# Side-chain swaps in a minibinder against a bacterial DUF4224 protein

Target, a bacterial DUF4224 domain-containing protein (possibly just one domain of it): MTAIFELPLPSETLNPDEIVEITGAKTCDGQRSWLDTNRWKYHTNRAGRPIVGRMYARLKLAGIDASTLAPQGWTPDFSGIR

Starting design, an 84-residue helical minibinder: SSEEIKRAFLQFLVEFSASPSPEEKKKAARDFLNFLKKNGVKDKKKAAKELMEEVLEKLSPLSEETKKELFNMAMEVIEEVLNQ

Predicted structure:
Amino acid sequence: MTAIFELPLPSETLNPDEIVEITGAKTCDGQRSWLDTNRWKYHTNRAGRPIVGRMYARLKLAGIDASTLAPQGWTPDFSGIR
Amino acid sequence: SSEEIKRAFLQFLVEFSASPSPEEKKKAARDFLNFLKKNGVKDKKKAAKELMEEVLEKLSPLSEETKKELFNMAMEVIEEVLNQ
């Protein structure tokens, strides 16, 4: 039970209504399909609901992704797992 | 190398921003800080701060308020892991 004096903070993940607004889909299947098609990074909980990071969503909606964030010569590369 | 360090930092930002939990955000920070250690960086906090400032300069679509929020959130996680 959350203490009544603890002020709510913006969640670090998008709430269900925000996912509906972004994807245009009310079902988890539809939401995941849209996120896949649009190459969004997300996680899926056990109920199948997509979990999207709030700051990540803000970056994506601003037109920013890993390939466009990098200055020339900054391209991310995970070819050597450490 | 400077290019590899910049790449590792950008990857941290992507993973950090997309992670659904504090524990996953800390993992992303830990991976980045381990990479700095492997590359002989002594003042990891200073390096992270300088990298963040450089990246934010290039994120022109974001408002100054959003840039400040991203900076504070990312540095908080890095500092938390450094204190562990």
């Amino acid at each position: 039970m959350t203490a009544i004096f603890e002020l709510p903070l913006p969640s670090e993940t998008l709430n269900p209504d925000e996912i509906v607004e972004i994807t245009g889909a009310k079902t988890c299947d539809g939401q995941r399909s849209w996120l896949d098609t649009n190459r969004w990074k997300y996680h899926t909980n056990r109920a199948g609901r997509p979990i999207v990071g709030r700051m990540y969503a803000r970056l994506k909606l601003a037109g920013i992704d890993a390939s466009t964030l990098a200055p020339q010569g900054w391209t991310p590369d995970f070819s050597g797992i450490r | 190398s400077s290019e590899e360090i910049k790449r590792a930092f950008l990857q941290f930002l992507v993973e950090f921003s997309a992670s659904p939990s504090p524990e996953e955000k800390k993992k992303a920070a830990r991976d980045f800080l381990n990479f700095l250690k492997k590359n002989g960086v002594k003042d990891k906090k200073k390096a992270a701060k300088e990298l963040m400032e450089e990246v934010l300069e290039k994120l022109s679509p974001l408002s100054e308020e959003t840039k400040k929020e991203l900076f504070n959130m990312a540095m908080e996680v890095i500092e938390e892991v450094l204190n562990q």

The site examined on the target comprised the helical residues Met55, Tyr56, Arg58, Leu59 and Ala62, the strand residues His43 and Ile51, and loop residues including Glu12, Lys41, Ile64, Asp65 and Leu69 through Pro71. All structures and binding effects described here were computed, and none was observed in an experiment.

Each candidate applied its swaps to the reference, meaning the best design up to that point, and was compared with it. The first reference was the starting design, which had no reliably modelled position on the target.

## A18L + E24R + E54D + L70V

A18L + E24R + E54D + L70V ranked worse than the reference. The swaps enlarged a side chain in the binder's first helix, reversed a charge in the second, and shortened one residue each in the third and fourth. Neither design docked convincingly, so contacts could not explain the decline.

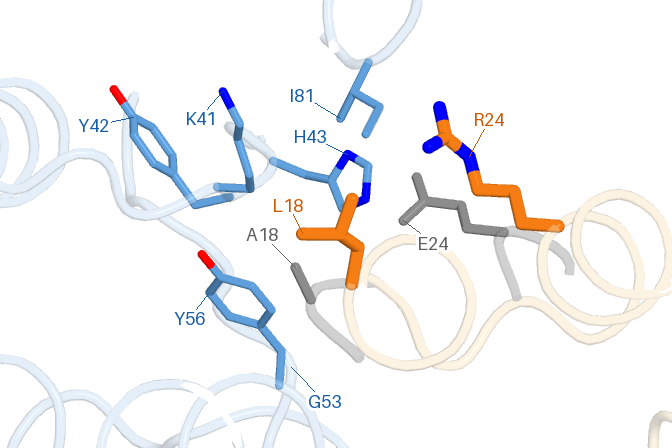
A18L and E24R near target Lys41, His43 and Tyr56, with old side chains in gray, new ones in orange and target residues in blue. These views use one predicted model apiece and draw its polar contacts as dashes; the text follows the consensus of the predictions, so the two can differ.

## S17Y + L62M

The predicted effect of S17Y + L62M was negative. An aromatic ring replaced a small serine in the first helix, and a loop leucine became the more flexible methionine. The binder's placement stayed uncertain, leaving the cause unknown.

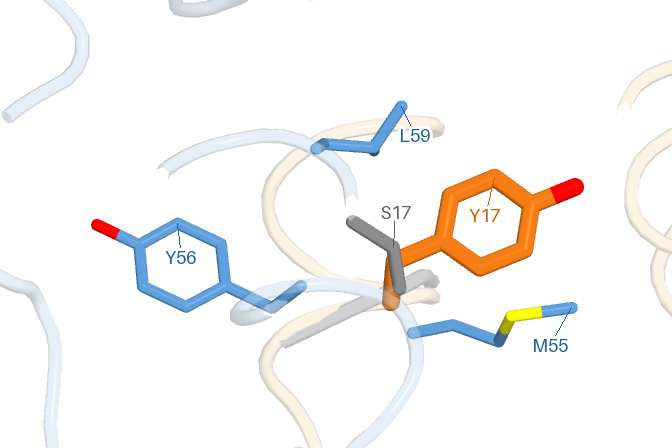
S17Y beside target Met55, Tyr56 and Leu59.

## K25I + K38V

K25I + K38V was inferior by the score. Two lysines of the second helix gave way to branched hydrophobic residues. This removed positive charge without producing a defined interface.

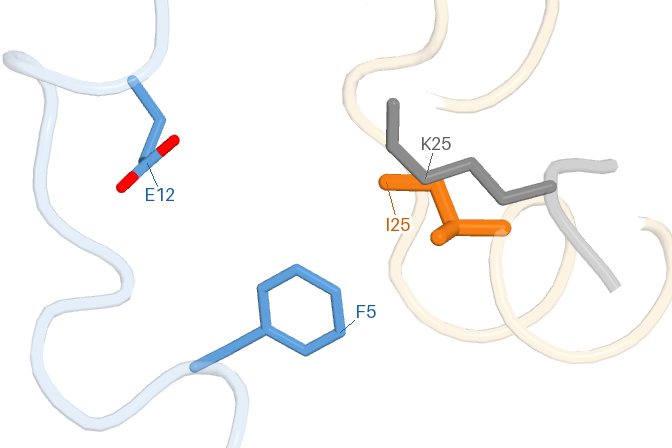
K25I with target Phe5 and Glu12.

## K6E + Q11E + A18L + P20E

Predicted affinity decreased with K6E + Q11E + A18L + P20E. Three glutamates made the first helix and the following loop more acidic, while position 18 again grew bulkier. With no dependable complex, the effects of charge and size could not be separated.

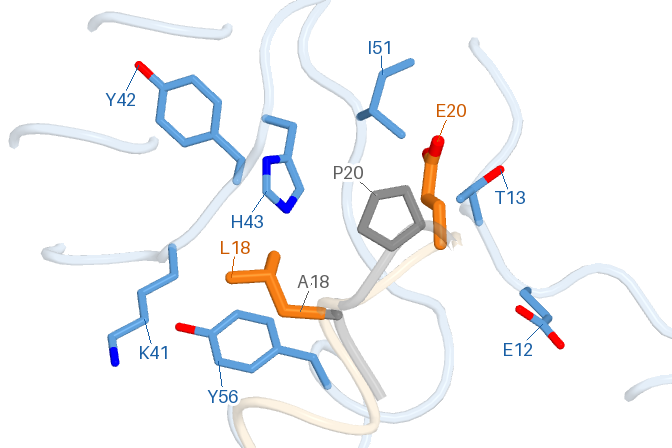
A18L and P20E near target Lys41, His43 and Tyr56, with the old binder superposed on the new pose.

## Q11I + E69V

Q11I + E69V left the ranking about where it was and was not kept. Polar residues in the first and fourth helices became hydrophobic, but the extra nonpolar surface did not settle the binder on the target.

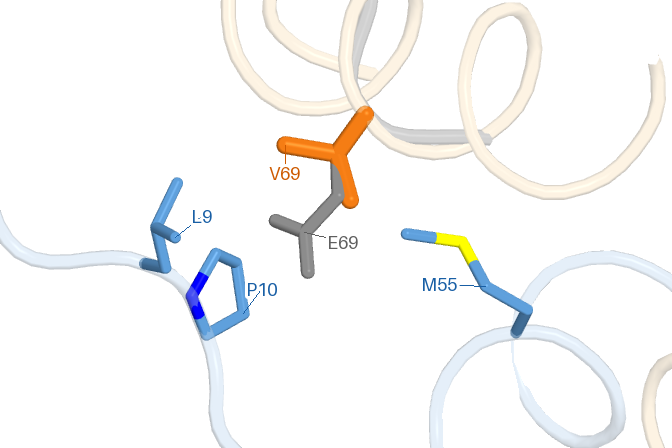
E69V near target Leu9, Pro10 and Met55, with the old binder overlaid on the new pose.

## S17N + A18Q + P61W + E69Y

S17N + A18Q + P61W + E69Y had a negative predicted effect. All four side chains grew: two became amides in the first helix, and aromatic rings appeared in a loop and the fourth helix. The docking remained too uncertain to suggest why.

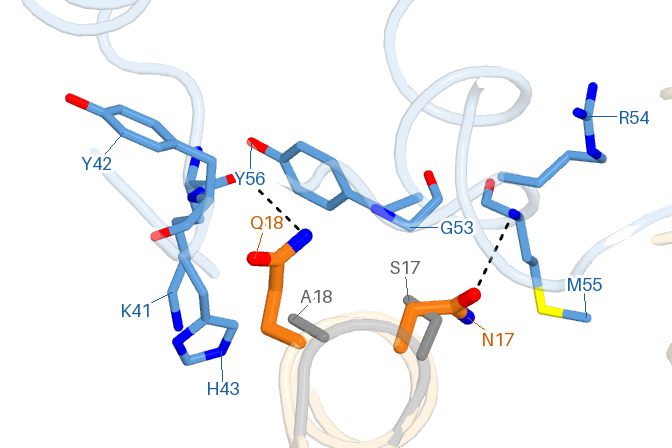
S17N and A18Q beside target Lys41, Met55 and Tyr56, with the old binder aligned to the new pose.

## Q11A + E76K

With Q11A + E76K, predicted affinity was essentially unchanged, and the reference stood. Neither the trimmed side chain in the first helix nor the reversed charge in the fourth made lasting contact with the target.

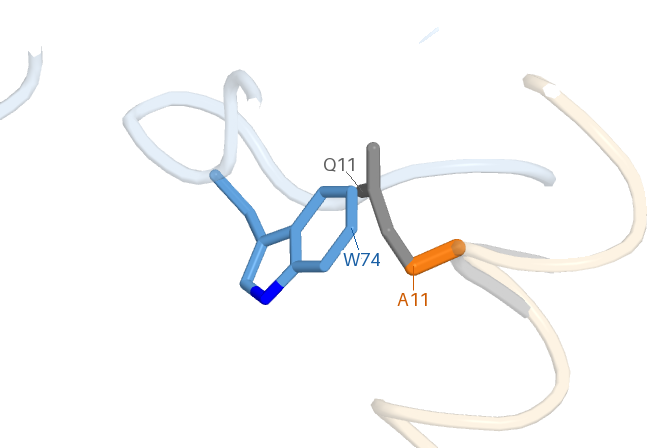
Q11A and target Trp74, with the old binder placed on the new pose.

## Q11V + T66K

Q11V + T66K ranked worse. It put valine, a relatively poor helix former, into the first helix and a long, positively charged residue into the fourth. No trustworthy binding mode emerged to implicate either.

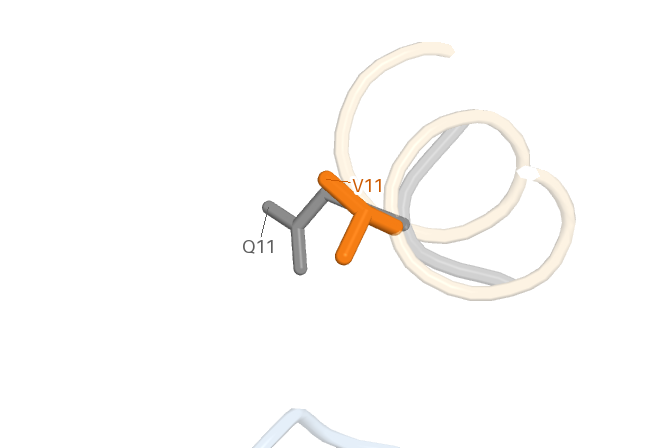
Q11V, with the old binder superposed on the new pose and no target residue near enough to show.

## E3Q + E54T

The predicted effect of E3Q + E54T was neutral, and it was set aside. Removing a negative charge from each of the first and third helices still left the binder without a definite position.

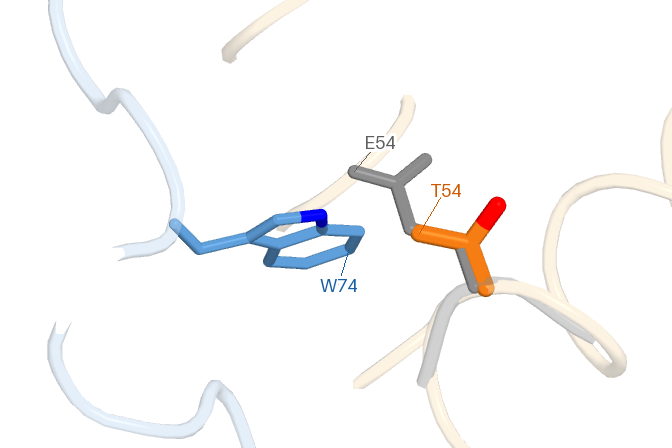
E54T and target Trp74, with the old binder overlaid on the new pose.

## K6R + F16M

K6R + F16M was superior by the score and became the reference. The binder now had a defined position, although neither new first-helix residue consistently touched the target. Instead, binder Val14, Ser17 and Ala18 lay against target Tyr56, with Ser17 also reaching Met55 and Ala18 reaching Lys41. From the fourth helix, Glu69 and Met73 contacted target Met55, and Glu69 formed a salt bridge with target Arg58.

The benefit was therefore probably indirect. Exchanging a rigid ring for flexible methionine may have altered how the binder's helices fitted together, but the two swaps were never tested apart.

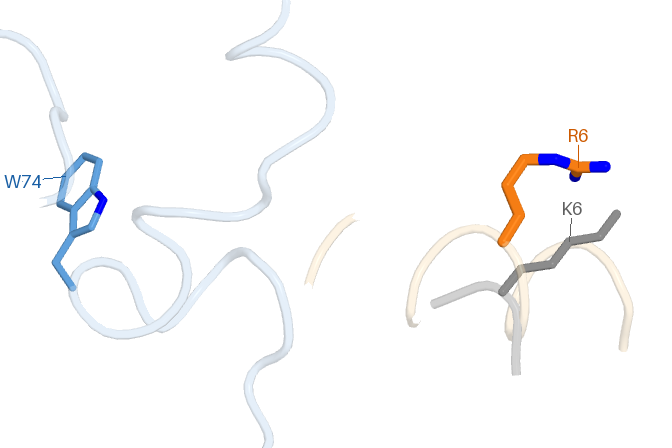
K6R with target Trp74.

## R7W + A18Q + S19N + E69Y

Predicted affinity decreased sharply with R7W + A18Q + S19N + E69Y, and the defined pose was lost. In the reference, binder Arg7 had no persistent contact and Ser19 only grazed target His43, while Ala18 and Glu69 were part of the interface.

Glutamine may have been too large for the place alanine occupied against target Lys41 and Tyr56, and tyrosine could not replace the charge pairing with target Arg58. Both were plausible causes, but neither was isolated.

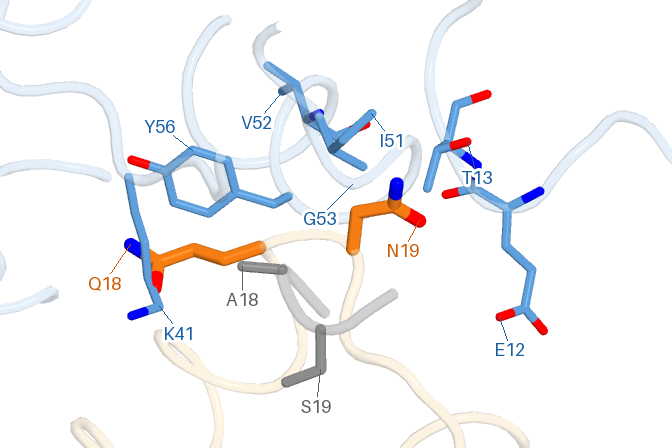
A18Q and S19N near target Lys41, Ile51 and Tyr56, with the candidate superposed on the earlier design's pose.

## E15Q + S17R + E69D + M73S

E15Q + S17R + E69D + M73S ranked far worse and could no longer be placed reliably. Binder Glu15 had made no regular contact, but the other three residues had all rested on target Met55.

Arginine brought bulk and charge to where serine had met target Met55 and Tyr56. Aspartate kept the charge at position 69 but shortened its reach toward target Arg58, and serine removed the hydrophobic side chain at 73. Together, these changes probably disrupted the packing around target Met55.

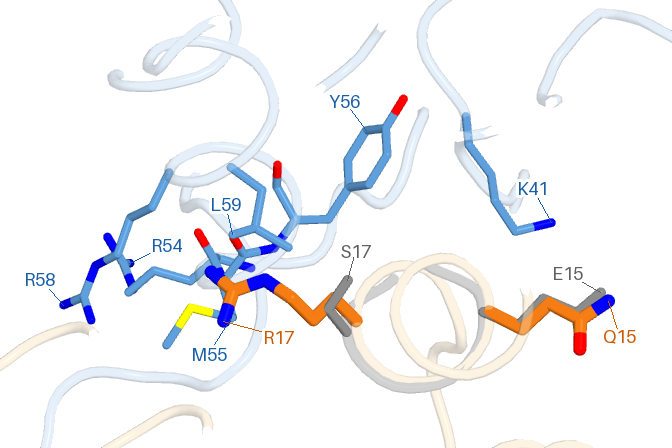
S17R and E15Q near target Lys41, Met55, Tyr56 and Arg58, with the candidate aligned to the earlier design's pose.

## L10I + Q11L

L10I + Q11L made no clear difference to predicted affinity and was not carried forward. Neither first-helix position had engaged the target steadily before. The binder shifted, bringing Ile10 against target Leu69 and Leu11 against target Trp74. These hydrophobic pairings were chemically reasonable, yet gave no net advantage in the altered pose.

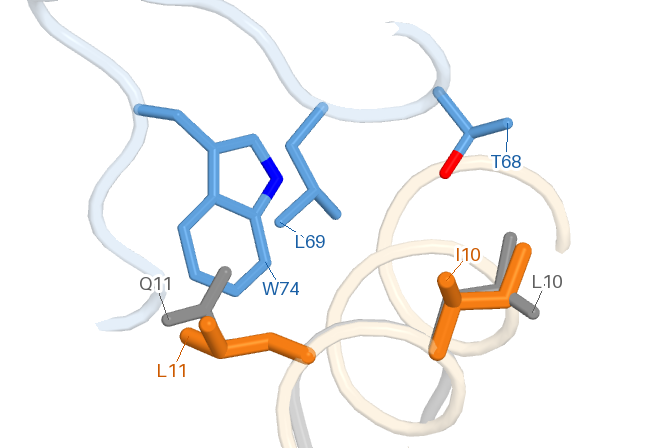
L10I and Q11L with target Thr68, Leu69 and Trp74, the old binder overlaid on the new pose.

## I5Q + V14I

I5Q + V14I produced a large increase in predicted affinity and became the reference. Position 5 stayed out of the interface. At position 14, also in the first helix, valine had touched target Tyr56; isoleucine, longer by one carbon, kept that contact and reached target Asp65 too.

The pose also shifted, and binder Val55 and Lys58 in the third helix came to rest against target Leu69. Better filling beside the tyrosine ring and the added packing on that leucine offered a likely explanation. An indirect contribution from I5Q could not be excluded.

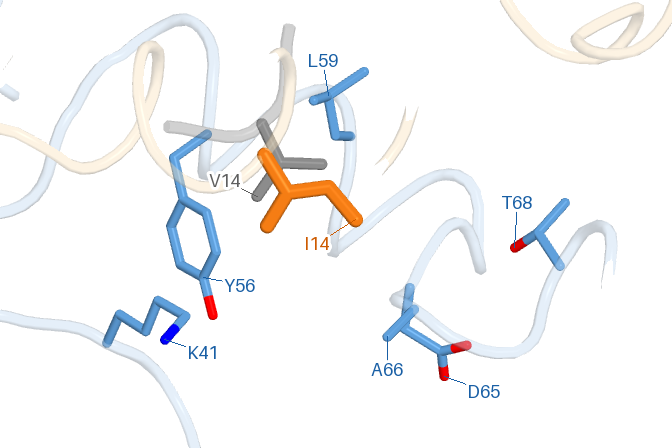
V14I among target Lys41, Tyr56, Leu59 and Asp65.

## E24D + M52A

E24D + M52A ranked about level with the reference, which was retained. The acid at position 24 in the second helix only brushed target His43 at either length, and position 52 in the third helix stayed clear of the target. A new hydrogen bond from binder Thr66 to target Arg58 brought no evident gain.

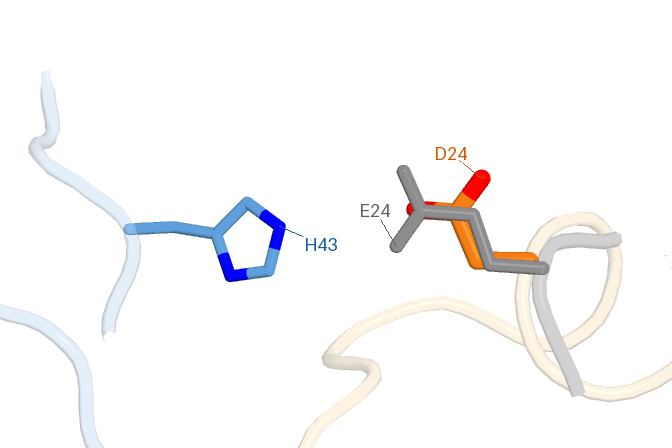
E24D next to target His43.

## K58S + L59I

K58S + L59I was inferior by the score. Binder Lys58 had lain against target Leu69, and serine no longer reached it. In the adjacent loop, Ile59 preserved the contact that leucine had made with target Ile64. Elsewhere, binder Arg7 lost its hold on target Leu69, while Glu24 gained a hydrogen bond to target His43.

Reduced cover over target Leu69 was the likeliest cause, since lysine's long hydrocarbon stem can serve as a hydrophobic surface. The changed branching at position 59 may also have mattered.

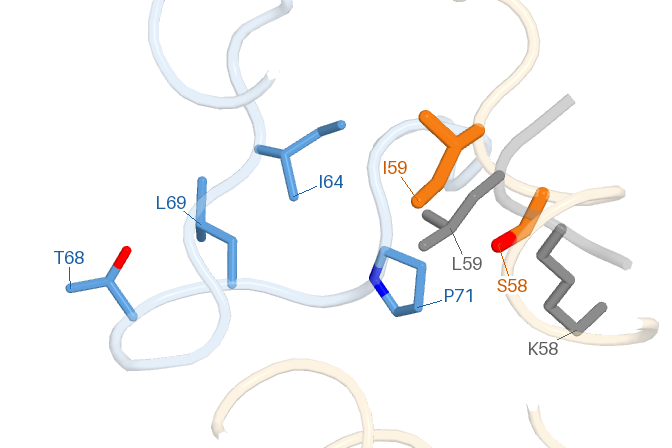
L59I and K58S with target Ile64, Thr68, Leu69 and Pro71.

## E3Q + Q11E + P20V + E24D

The predicted effect of E3Q + Q11E + P20V + E24D was positive, and this candidate became the reference. Near the start of the first helix, Gln3 packed against target Pro71, which glutamate had only skimmed. Val20 maintained the loop contact that proline had made with target His43. Glu11 and Asp24 gave up marginal contacts with target Ala66 and His43, respectively, and binder Arg7 lost contact with target Leu69.

A neutral amide may have suited the nonpolar proline ring better than an acid did. However, E3Q had brought no gain when paired with E54T in the undocked starting design, and no single swap could be credited here.

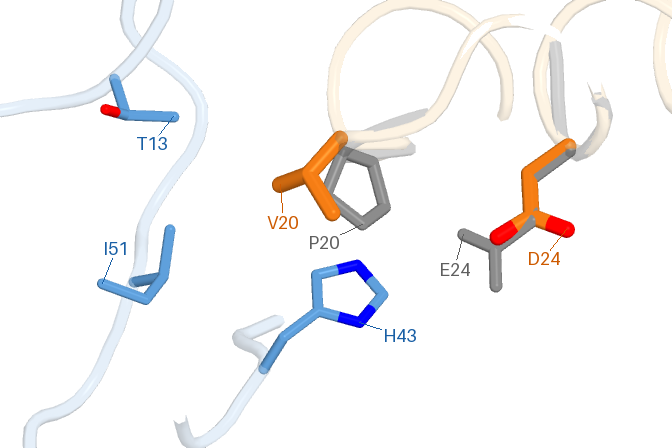
P20V and E24D near target Thr13, His43 and Ile51.

## S19E + M52A

Predicted affinity held roughly steady with S19E + M52A, so neither swap was adopted. In the binder's loop, Glu19 turned a glancing contact with target His43 into a hydrogen bond, while position 52 again remained outside the interface. Binder Glu69 also gained packing against target Met55. Target Lys41, however, lost both its contact with binder Ile14 and its salt bridge with binder Glu15, so gains and losses may have cancelled.

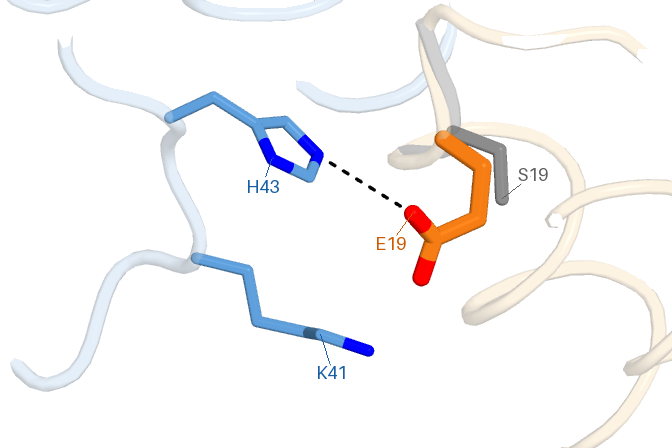
S19E with target Lys41 and His43.

## Q3L + E4H + R7E + M73T

Q3L + E4H + R7E + M73T ranked worse, leaving the reference in place. Binder Leu3 kept the contact with target Pro71 and added one with Leu69, and position 4 remained uninvolved. Binder Arg7 had packed against target Ala70, whereas glutamate only grazed target Leu69. Thr73 lost the contact methionine had made with target Met55.

Shortening these two long side chains probably cost more than the leucine added. The loss at position 73 echoed the earlier candidate containing M73S, though both carried other swaps.

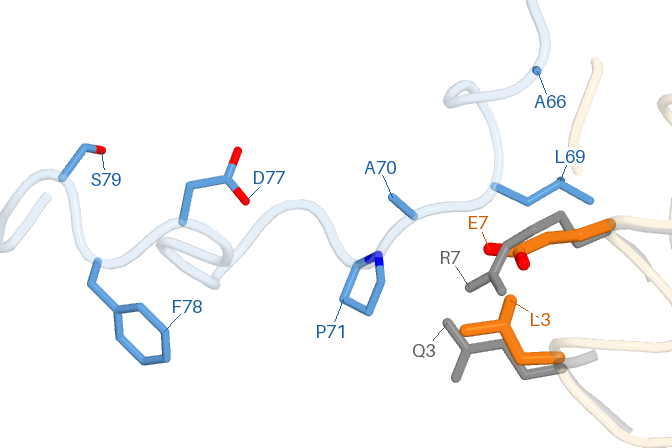
R7E and Q3L near target Leu69, Ala70 and Pro71.

## The resulting design

The best design overall combined K6R + F16M, I5Q + V14I and E3Q + Q11E + P20V + E24D. It ranked far better than the starting design, and its interface was predicted with confidence.

Final sequence: SSQEQRRAFLEFLIEMSASVSPEDKKKAARDFLNFLKKNGVKDKKKAAKELMEEVLEKLSPLSEETKKELFNMAMEVIEEVLNQ

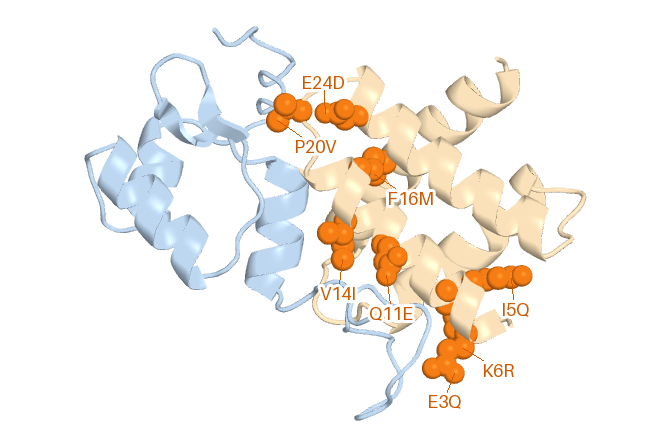
The final complex, with the target in pale blue, the binder in pale orange and side chains changed from the start as orange spheres.

## What the predictions favored at this site

The predictions favored close packing of the binder's first helix against target Tyr56. That meant a branched hydrophobic residue at position 14, with isoleucine in the best design, and small residues at 17 and 18. Binder Ala18 also made a backbone hydrogen bond to target His43, which Val20 touched as well.

Hydrophobic cover extended to either side. Binder Thr66, Leu70 and Met73 met target Met55; binder Leu59 and Leu62 covered target Ile64, with Leu62 also touching target Leu59; and binder Leu10, Val55 and the long Lys58 surrounded target Leu69. Further along that target loop, Ala70 and Pro71 were met by binder Arg7 and Gln3. Complementary charges completed the modelled interface, pairing binder Glu15 with target Lys41, binder Lys25 with target Glu12, and binder Glu69 with target Arg58.

The predictions disfavored candidates that enlarged binder positions 17 or 18, shortened 58 or 73, or replaced Glu69 once its salt bridge had formed. Each of those swaps came with others, so these cautions remained inferences. Extra hydrogen bonds to target His43 or Arg58 did not come with a better ranking, and the results favored preserving the packing around target Met55, Tyr56 and Leu69 over adding such bonds.